# Shaping a nanobody against a Streptomyces ANTAR protein

The starting design is a nanobody with no well-defined position on its target, an ANTAR domain-containing protein from an unclassified Streptomyces. All structures and binding outcomes here are model predictions, not measurements.

Target sequence: MQPDACEPQSAPDATEASEAQAALETEIARLRDSMGARAGIDQAVGVILTMGRMTPAEAWDVLREVSMRTDVTVRQVARQLVEYARSGELPRPVRDELERQVMRRGPDGR

Starting nanobody: DVQLQESGGGLVQAGGSLRLSCAASGSLSSFDPVGWWRQAPGKEREFVARIKSDGSTDLADSVKGRFTISIDSAENTLALQMNRLKPEDTAVYYCFAFGINLYWGQGTQVTVSS

Structure prediction before any mutation:
Amino acid sequence: MQPDACEPQSAPDATEASEAQAALETEIARLRDSMGARAGIDQAVGVILTMGRMTPAEAWDVLREVSMRTDVTVRQVARQLVEYARSGELPRPVRDELERQVMRRGPDGR
Amino acid sequence: DVQLQESGGGLVQAGGSLRLSCAASGSLSSFDPVGWWRQAPGKEREFVARIKSDGSTDLADSVKGRFTISIDSAENTLALQMNRLKPEDTAVYYCFAFGINLYWGQGTQVTVSS
């Protein structure tokens, strides 16, 4: 590996520290958003699991199929499902497709 | 927990009629939609009919014009009127109530003889 131009590094001045802090804060925000999206997806899988008493793999398939057939991203479907669990509200296109997918797979009661 | 119990199934000759009922232990108005699915031997469960919270109904193409779905709010029961029955309508019929929790009944057998 060749190092980039090796210049002596001085202590960062106040401007460089401010820019580094802003860059770090930006990256932390990006990571929190990514973690929140993954947590939302996991929560949505949990919601689906209780509807049809299906396996986690099947619940993931439901989430994916709803996303594909409604042309709504997986993240957005997941956000809507988490809100559905909290408020009972779900946009009609996603609600209709969720119903179809869950009911094809899972009888009630194991 | 809501419990759903179907009744009204049985043996009927082709061309005949049956009325299925589904009694619920909790208010059916809390669900959107409520309705019926069926499963014939060796086949996947298939949609039959549903009522949405706005009162609109949907029926599978195979039963349109022959089946009617309704709710009796006073009795808190869901009904499926099945007319001009055909042998291909033979199946176990399940009522369902869809919400944050999904409930199914135990099923009632409908057999249509030719």

Numbering runs sequentially along each chain, without an antibody scheme. Each candidate makes changes to the template, the best nanobody so far.

## 1. What does R50Y/K52N/F96K do?

Result: Computed binding goes down. The candidate removes two positive charges from CDR2 and replaces a CDR3 ring with lysine. Neither version settles on the target, so contacts cannot explain the drop.

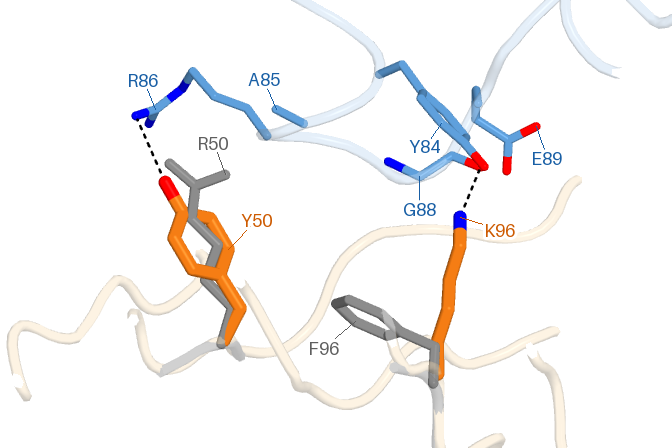
R50Y and F96K near target Tyr84, Arg86 and Glu89, with the old binder laid onto the new pose (old side chains gray, new orange, target blue). Throughout, dashed lines are the polar contacts of just the one model drawn; the description keeps to bonds found in a majority of the models.

## 2. How does D58E/L102Y fare?

Result: Computed binding goes up, and this becomes the template. The nanobody now has a defined pose. In CDR2, the longer Glu58 forms a salt bridge with target Arg100, while in CDR3, Tyr102 rests against target Met51, Gly52, Val102 and Met103. Either the charge pair or the ring on this largely nonpolar patch could be responsible.

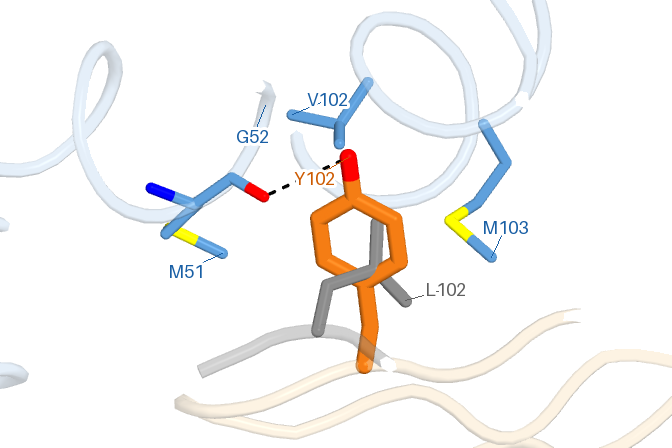
L102Y beside target Met51, Gly52, Val102 and Met103.

## 3. What happens with D32A/Y102F?

Result: Computed binding falls sharply, and the pose becomes uncertain. In the template, CDR1's Asp32 pairs with target Arg92 and makes a backbone hydrogen bond with target Arg95. Alanine cannot keep the charge pair, a plausible cost, though Tyr102 loses its hydroxyl at the same time.

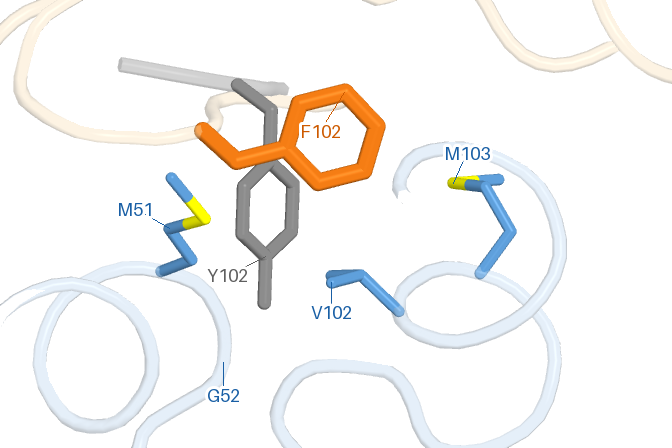
Y102F with target Met51, Gly52, Val102 and Met103.

## 4. What comes of F98L/Y102F?

Result: Computed binding goes far down, leaving no reliable pose. The template's Phe98, in CDR3, lies against target Met51, Leu98, Glu99, Val102 and Met103. Leucine may fill that space less well, but Y102F, shared with the previous candidate, could also be at fault.

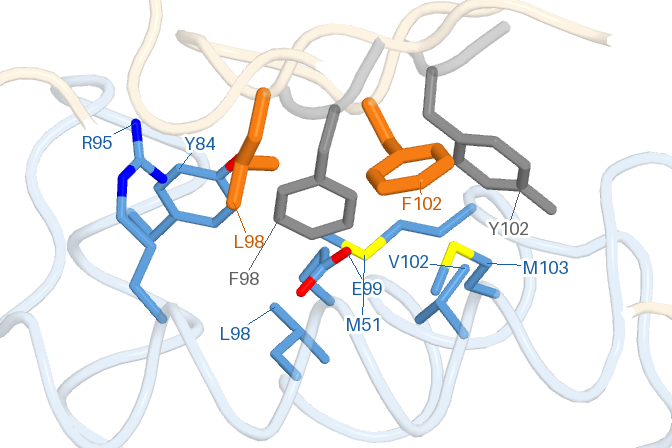
F98L and Y102F around target Met51, Leu98, Val102 and Met103.

## 5. Where does D32S/K52R/Y102A lead?

Result: Computed binding stays about level, and the template is unchanged. Ser32 gives up the salt bridge to target Arg92 and only grazes Arg95, while binder Glu58 loses target Arg100. Arg52 keeps lysine's bridge to target Asp96, and Ala102 gains a backbone-to-backbone hydrogen bond with target Met51. Gains and losses may cancel.

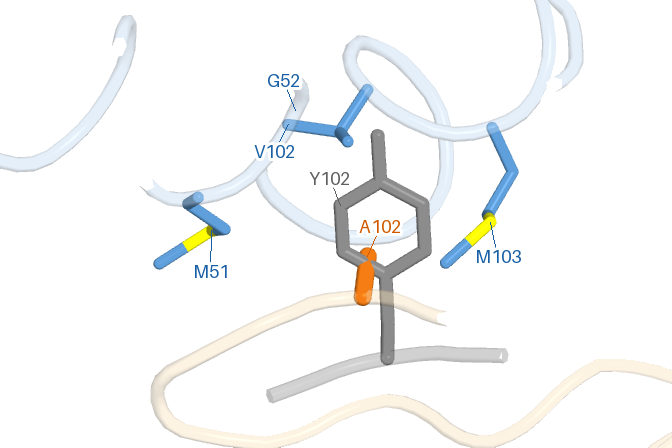
Y102A next to target Met51, Gly52, Val102 and Met103.

## 6. What is the effect of D32E/F96W?

Result: A large drop in computed binding follows, with no settled pose. Both changes keep the chemistry but add size. Glutamate may overshoot Asp32's fit with target Arg92 and Arg95, or tryptophan may crowd the spot where CDR3's Phe96 meets target Glu99 and Met103.

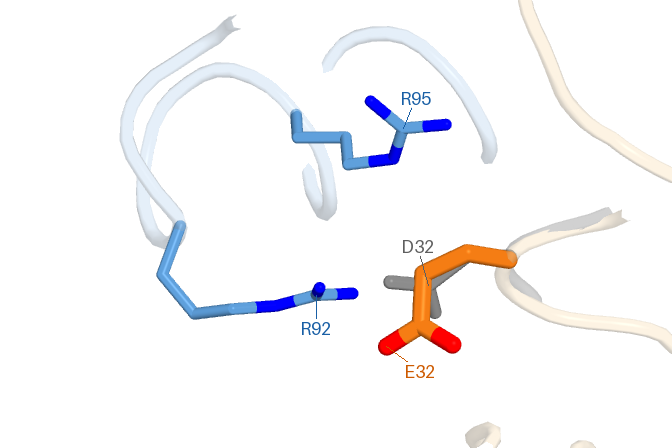
D32E near target Arg92 and Arg95, with the candidate laid onto the template's pose.

## 7. How does P33N/F96H turn out?

Result: Computed binding goes down steeply, and the nanobody loses its defined position. CDR1's Pro33 and CDR3's Phe96 both lean on target Glu99 in the template. Both replacements are more polar, and histidine may be a poorer partner for target Met103.

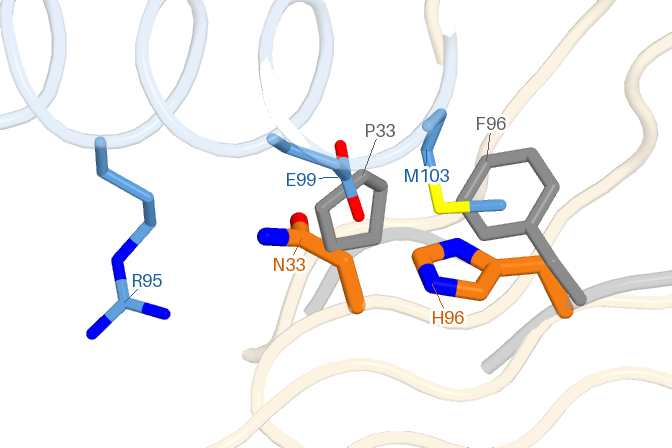
F96H and P33N near target Arg95, Glu99 and Met103.

## 8. What does K52R/F96L/F98N do?

Result: Down goes computed binding, by a wide margin, and no clear pose remains. Arg52 kept its salt bridge in candidate 5, so suspicion falls on removing the two CDR3 rings that cover target Glu99 and Met103.

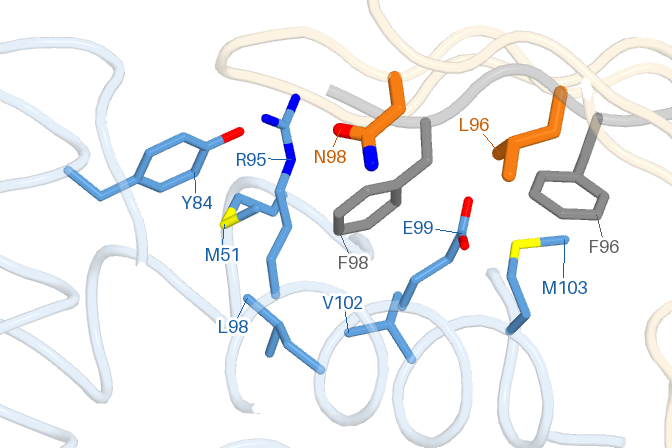
F98N and F96L facing target Met51, Leu98, Glu99 and Met103.

## 9. What happens with K52R/Y102A?

Result: Computed binding goes up sharply, making this the template. Arg52 retains the bridge to target Asp96 and adds packing against Arg92, despite their like charges. Ala102 makes backbone hydrogen bonds with target Met51 and Arg53, perhaps because a small side chain lets the loop approach more closely. Binder Phe98 loses contact with target Met103.

The two changes share the credit. Candidate 5 differs only by D32S, however, so aspartate is favored over serine at that position.

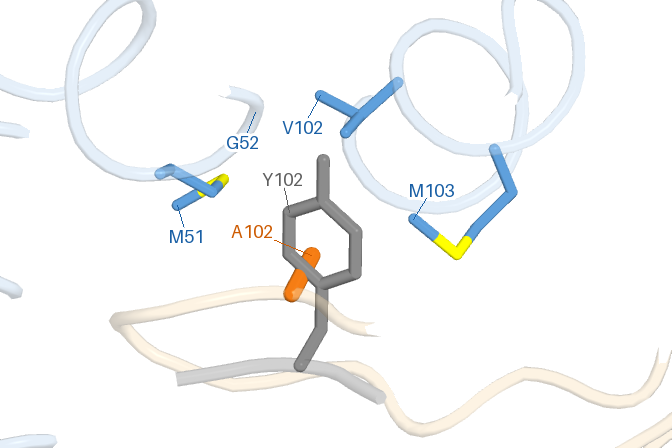
Y102A against target Met51, Gly52, Val102 and Met103.

## 10. How does D32N/P33S/I100L fare?

Result: Computed binding rises, and the candidate takes over as template. Asn32 trades the bridge to target Arg92 for a hydrogen bond with Tyr84, while still touching Arg95. Ser33 hydrogen-bonds to target Glu99, where proline only packed. CDR3's Leu100 keeps isoleucine's contacts with target Tyr84 but leaves Ala85.

Elsewhere, binder Arg50 gains a salt bridge to target Asp96, Trp37 loses its hydrogen bond to target Glu99, and Phe98 leaves target Val102. The new polar contacts may outweigh the losses, though no change is tested alone.

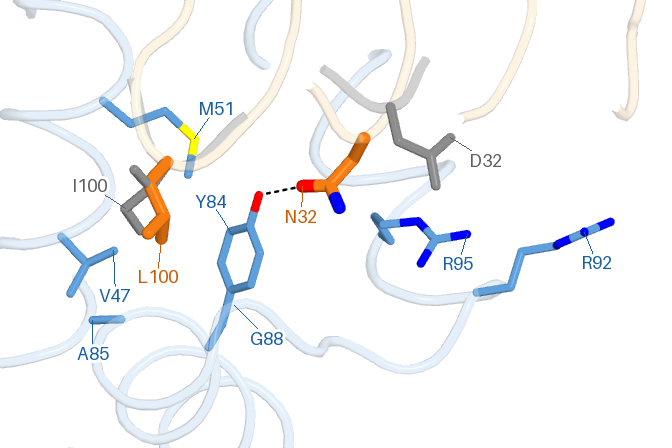
I100L and D32N around target Tyr84, Ala85, Arg92 and Arg95.

## 11. What comes of S33T/F96N?

Result: Computed binding drops a long way, and the pose is no longer dependable. Threonine retains a hydroxyl that could bond to target Glu99, so losing Phe96's nonpolar contact with target Met103 seems the likelier cause. Crowding by threonine's methyl group is also possible.

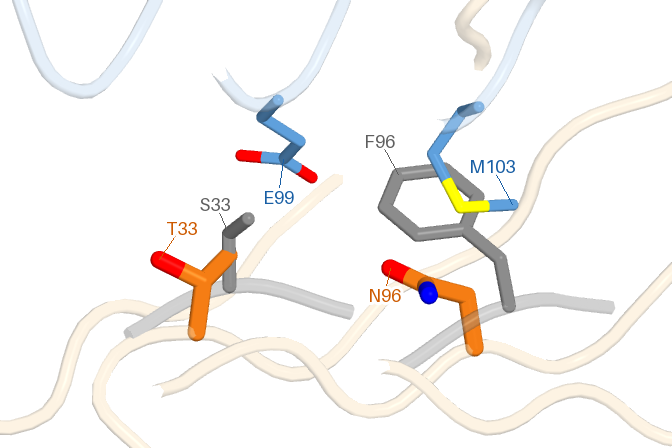
F96N and S33T beside target Glu99 and Met103.

## 12. Where does N32A/E58Q/F98Y lead?

Result: Computed binding goes far down. Ala32 loses the hydrogen bond to target Tyr84. Tyr98 keeps three of phenylalanine's partners but not target Met51, suggesting that a hydroxyl fits poorly there, and binder Ala102 loses its bond to target Arg53. Gln58 removes a like-charge pairing with target Asp96, but any relief is evidently insufficient.

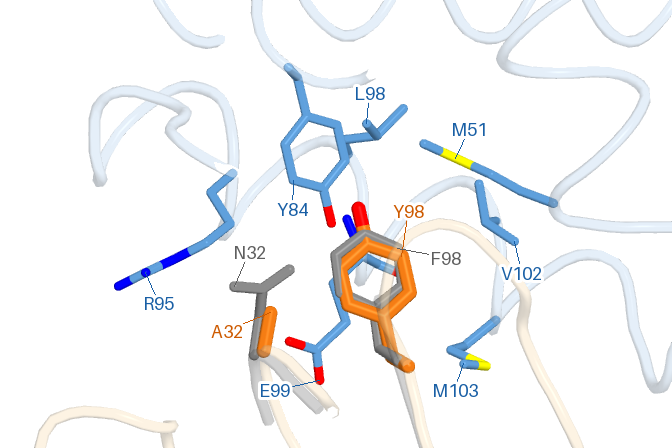
F98Y and N32A among target Met51, Tyr84, Arg95 and Met103.

## 13. What is the effect of R50H/E58R/L100Y?

Result: The candidate takes computed binding steeply down and has no clear pose. The template's Arg50 bridges to target Asp96 and Glu99, a job that shorter, mostly neutral histidine is unlikely to do. Arg58 also adds positive charge near target Arg100, and Tyr100 adds bulk where leucine met target Tyr84.

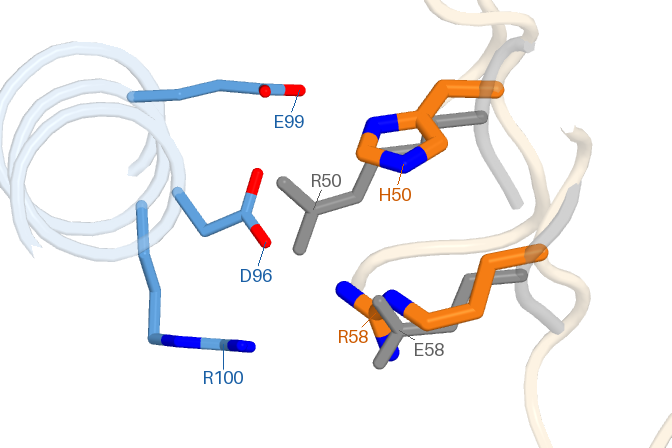
R50H and E58R near target Asp96, Glu99 and Arg100.

## 14. How does N32Q/S56T/A97K turn out?

Result: Computed binding goes down. Gln32 still touches target Arg95 but misses Tyr84, and CDR2's Thr56 loses serine's hydrogen bond to target Arg92. Like alanine, CDR3's Lys97 only brushes target Met103. Binder Phe98 regains target Val102, but framework Glu44 loses its bridge to target Arg104. The polar contacts appear sensitive to side-chain shape.

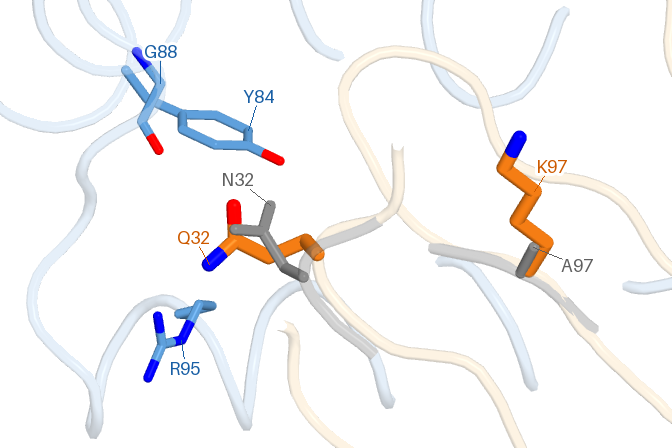
N32Q and A97K with target Tyr84, Gly88 and Arg95.

## 15. What does S56G/Y103N do?

Result: Computed binding declines. Gly56 has no hydroxyl to offer target Arg92, which may explain the loss. In CDR3, Tyr103 only skims target Arg53 and Met103, and asparagine keeps just the latter. Binder Asn32 also stops packing against target Tyr84.

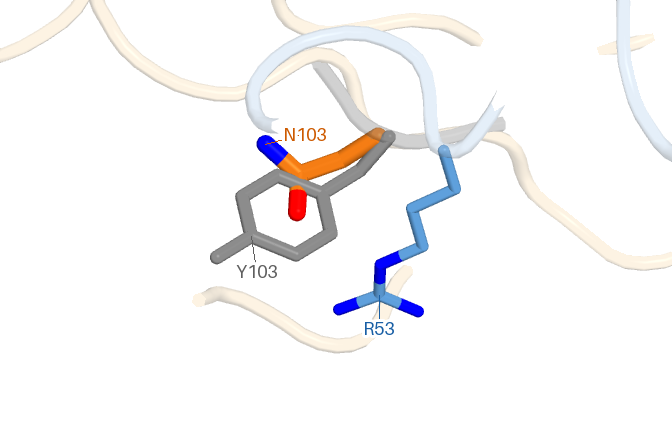
Y103N near target Arg53.

## 16. What happens with S33Q/F98Y?

Result: Computed binding falls heavily, with no trustworthy pose. Glutamine may be too long to reproduce Ser33's bond to target Glu99, and Tyr98 again brings a hydroxyl to a largely nonpolar patch.

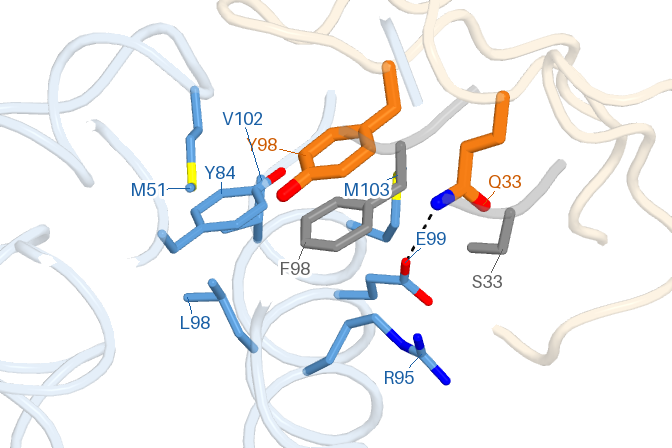
F98Y and S33Q around target Met51, Leu98, Glu99 and Met103.

## 17. What comes of F96N/F98K?

Result: Computed binding goes far down, and the nanobody adopts a different pose. Asn96 makes no lasting contact, while Lys98 forms a salt bridge with target Asp71, outside the template's site. That bridge apparently cannot replace the two rings' nonpolar packing.

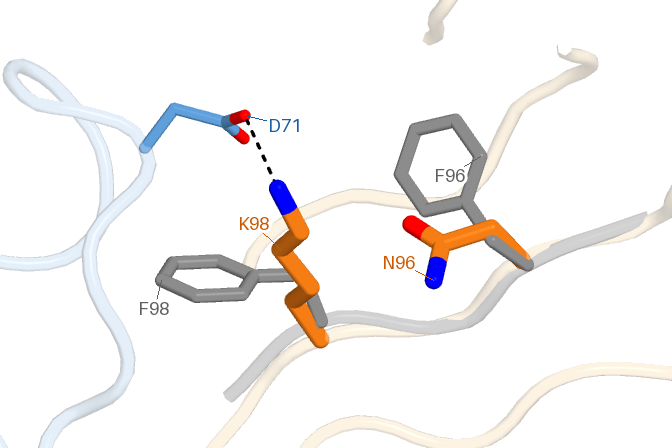
F98K and F96N with target Asp71, the old binder laid onto the new pose.

## What this target wants from a binder

The best design is candidate 10, with a confidently modelled interface and far better computed binding than the start. It carries D32N/P33S/K52R/D58E/I100L/L102A.

Final nanobody: DVQLQESGGGLVQAGGSLRLSCAASGSLSSFNSVGWWRQAPGKEREFVARIRSDGSTELADSVKGRFTISIDSAENTLALQMNRLKPEDTAVYYCFAFGLNAYWGQGTQVTVSS

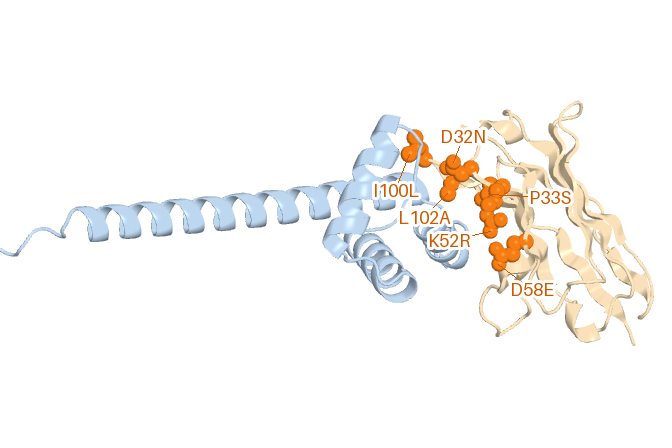
The final complex, with the target pale blue, the binder pale orange and side chains that differ from the start as orange spheres.

The predictions favor phenylalanine at binder positions 96 and 98, together covering target Met51, Leu98, Glu99 and Met103. Every candidate replacing either does worse, though always alongside other changes. Nearby, a small Ala102 suits backbone bonding to target Met51 and Arg53, while binder Gly99 and Leu100 make backbone hydrogen bonds to target Tyr84.

The charged helical surface favors complementary partners. Binder Arg50 and Arg52 pair with target Asp96, with Arg50 also reaching Glu99, and binder Asp54 and Ser56 hold target Arg92. In CDR1, compact polar residues fit: Asn32 for target Tyr84 and Ser33 for target Glu99. The framework contributes too, with Glu44 bridging to target Arg104, and Trp37 and Trp104 packing around target Met103.

The predictions argue against disturbing the two phenylalanines, lengthening the side chains at binder positions 32 and 33, or giving up the contacts of Arg50 and Ser56.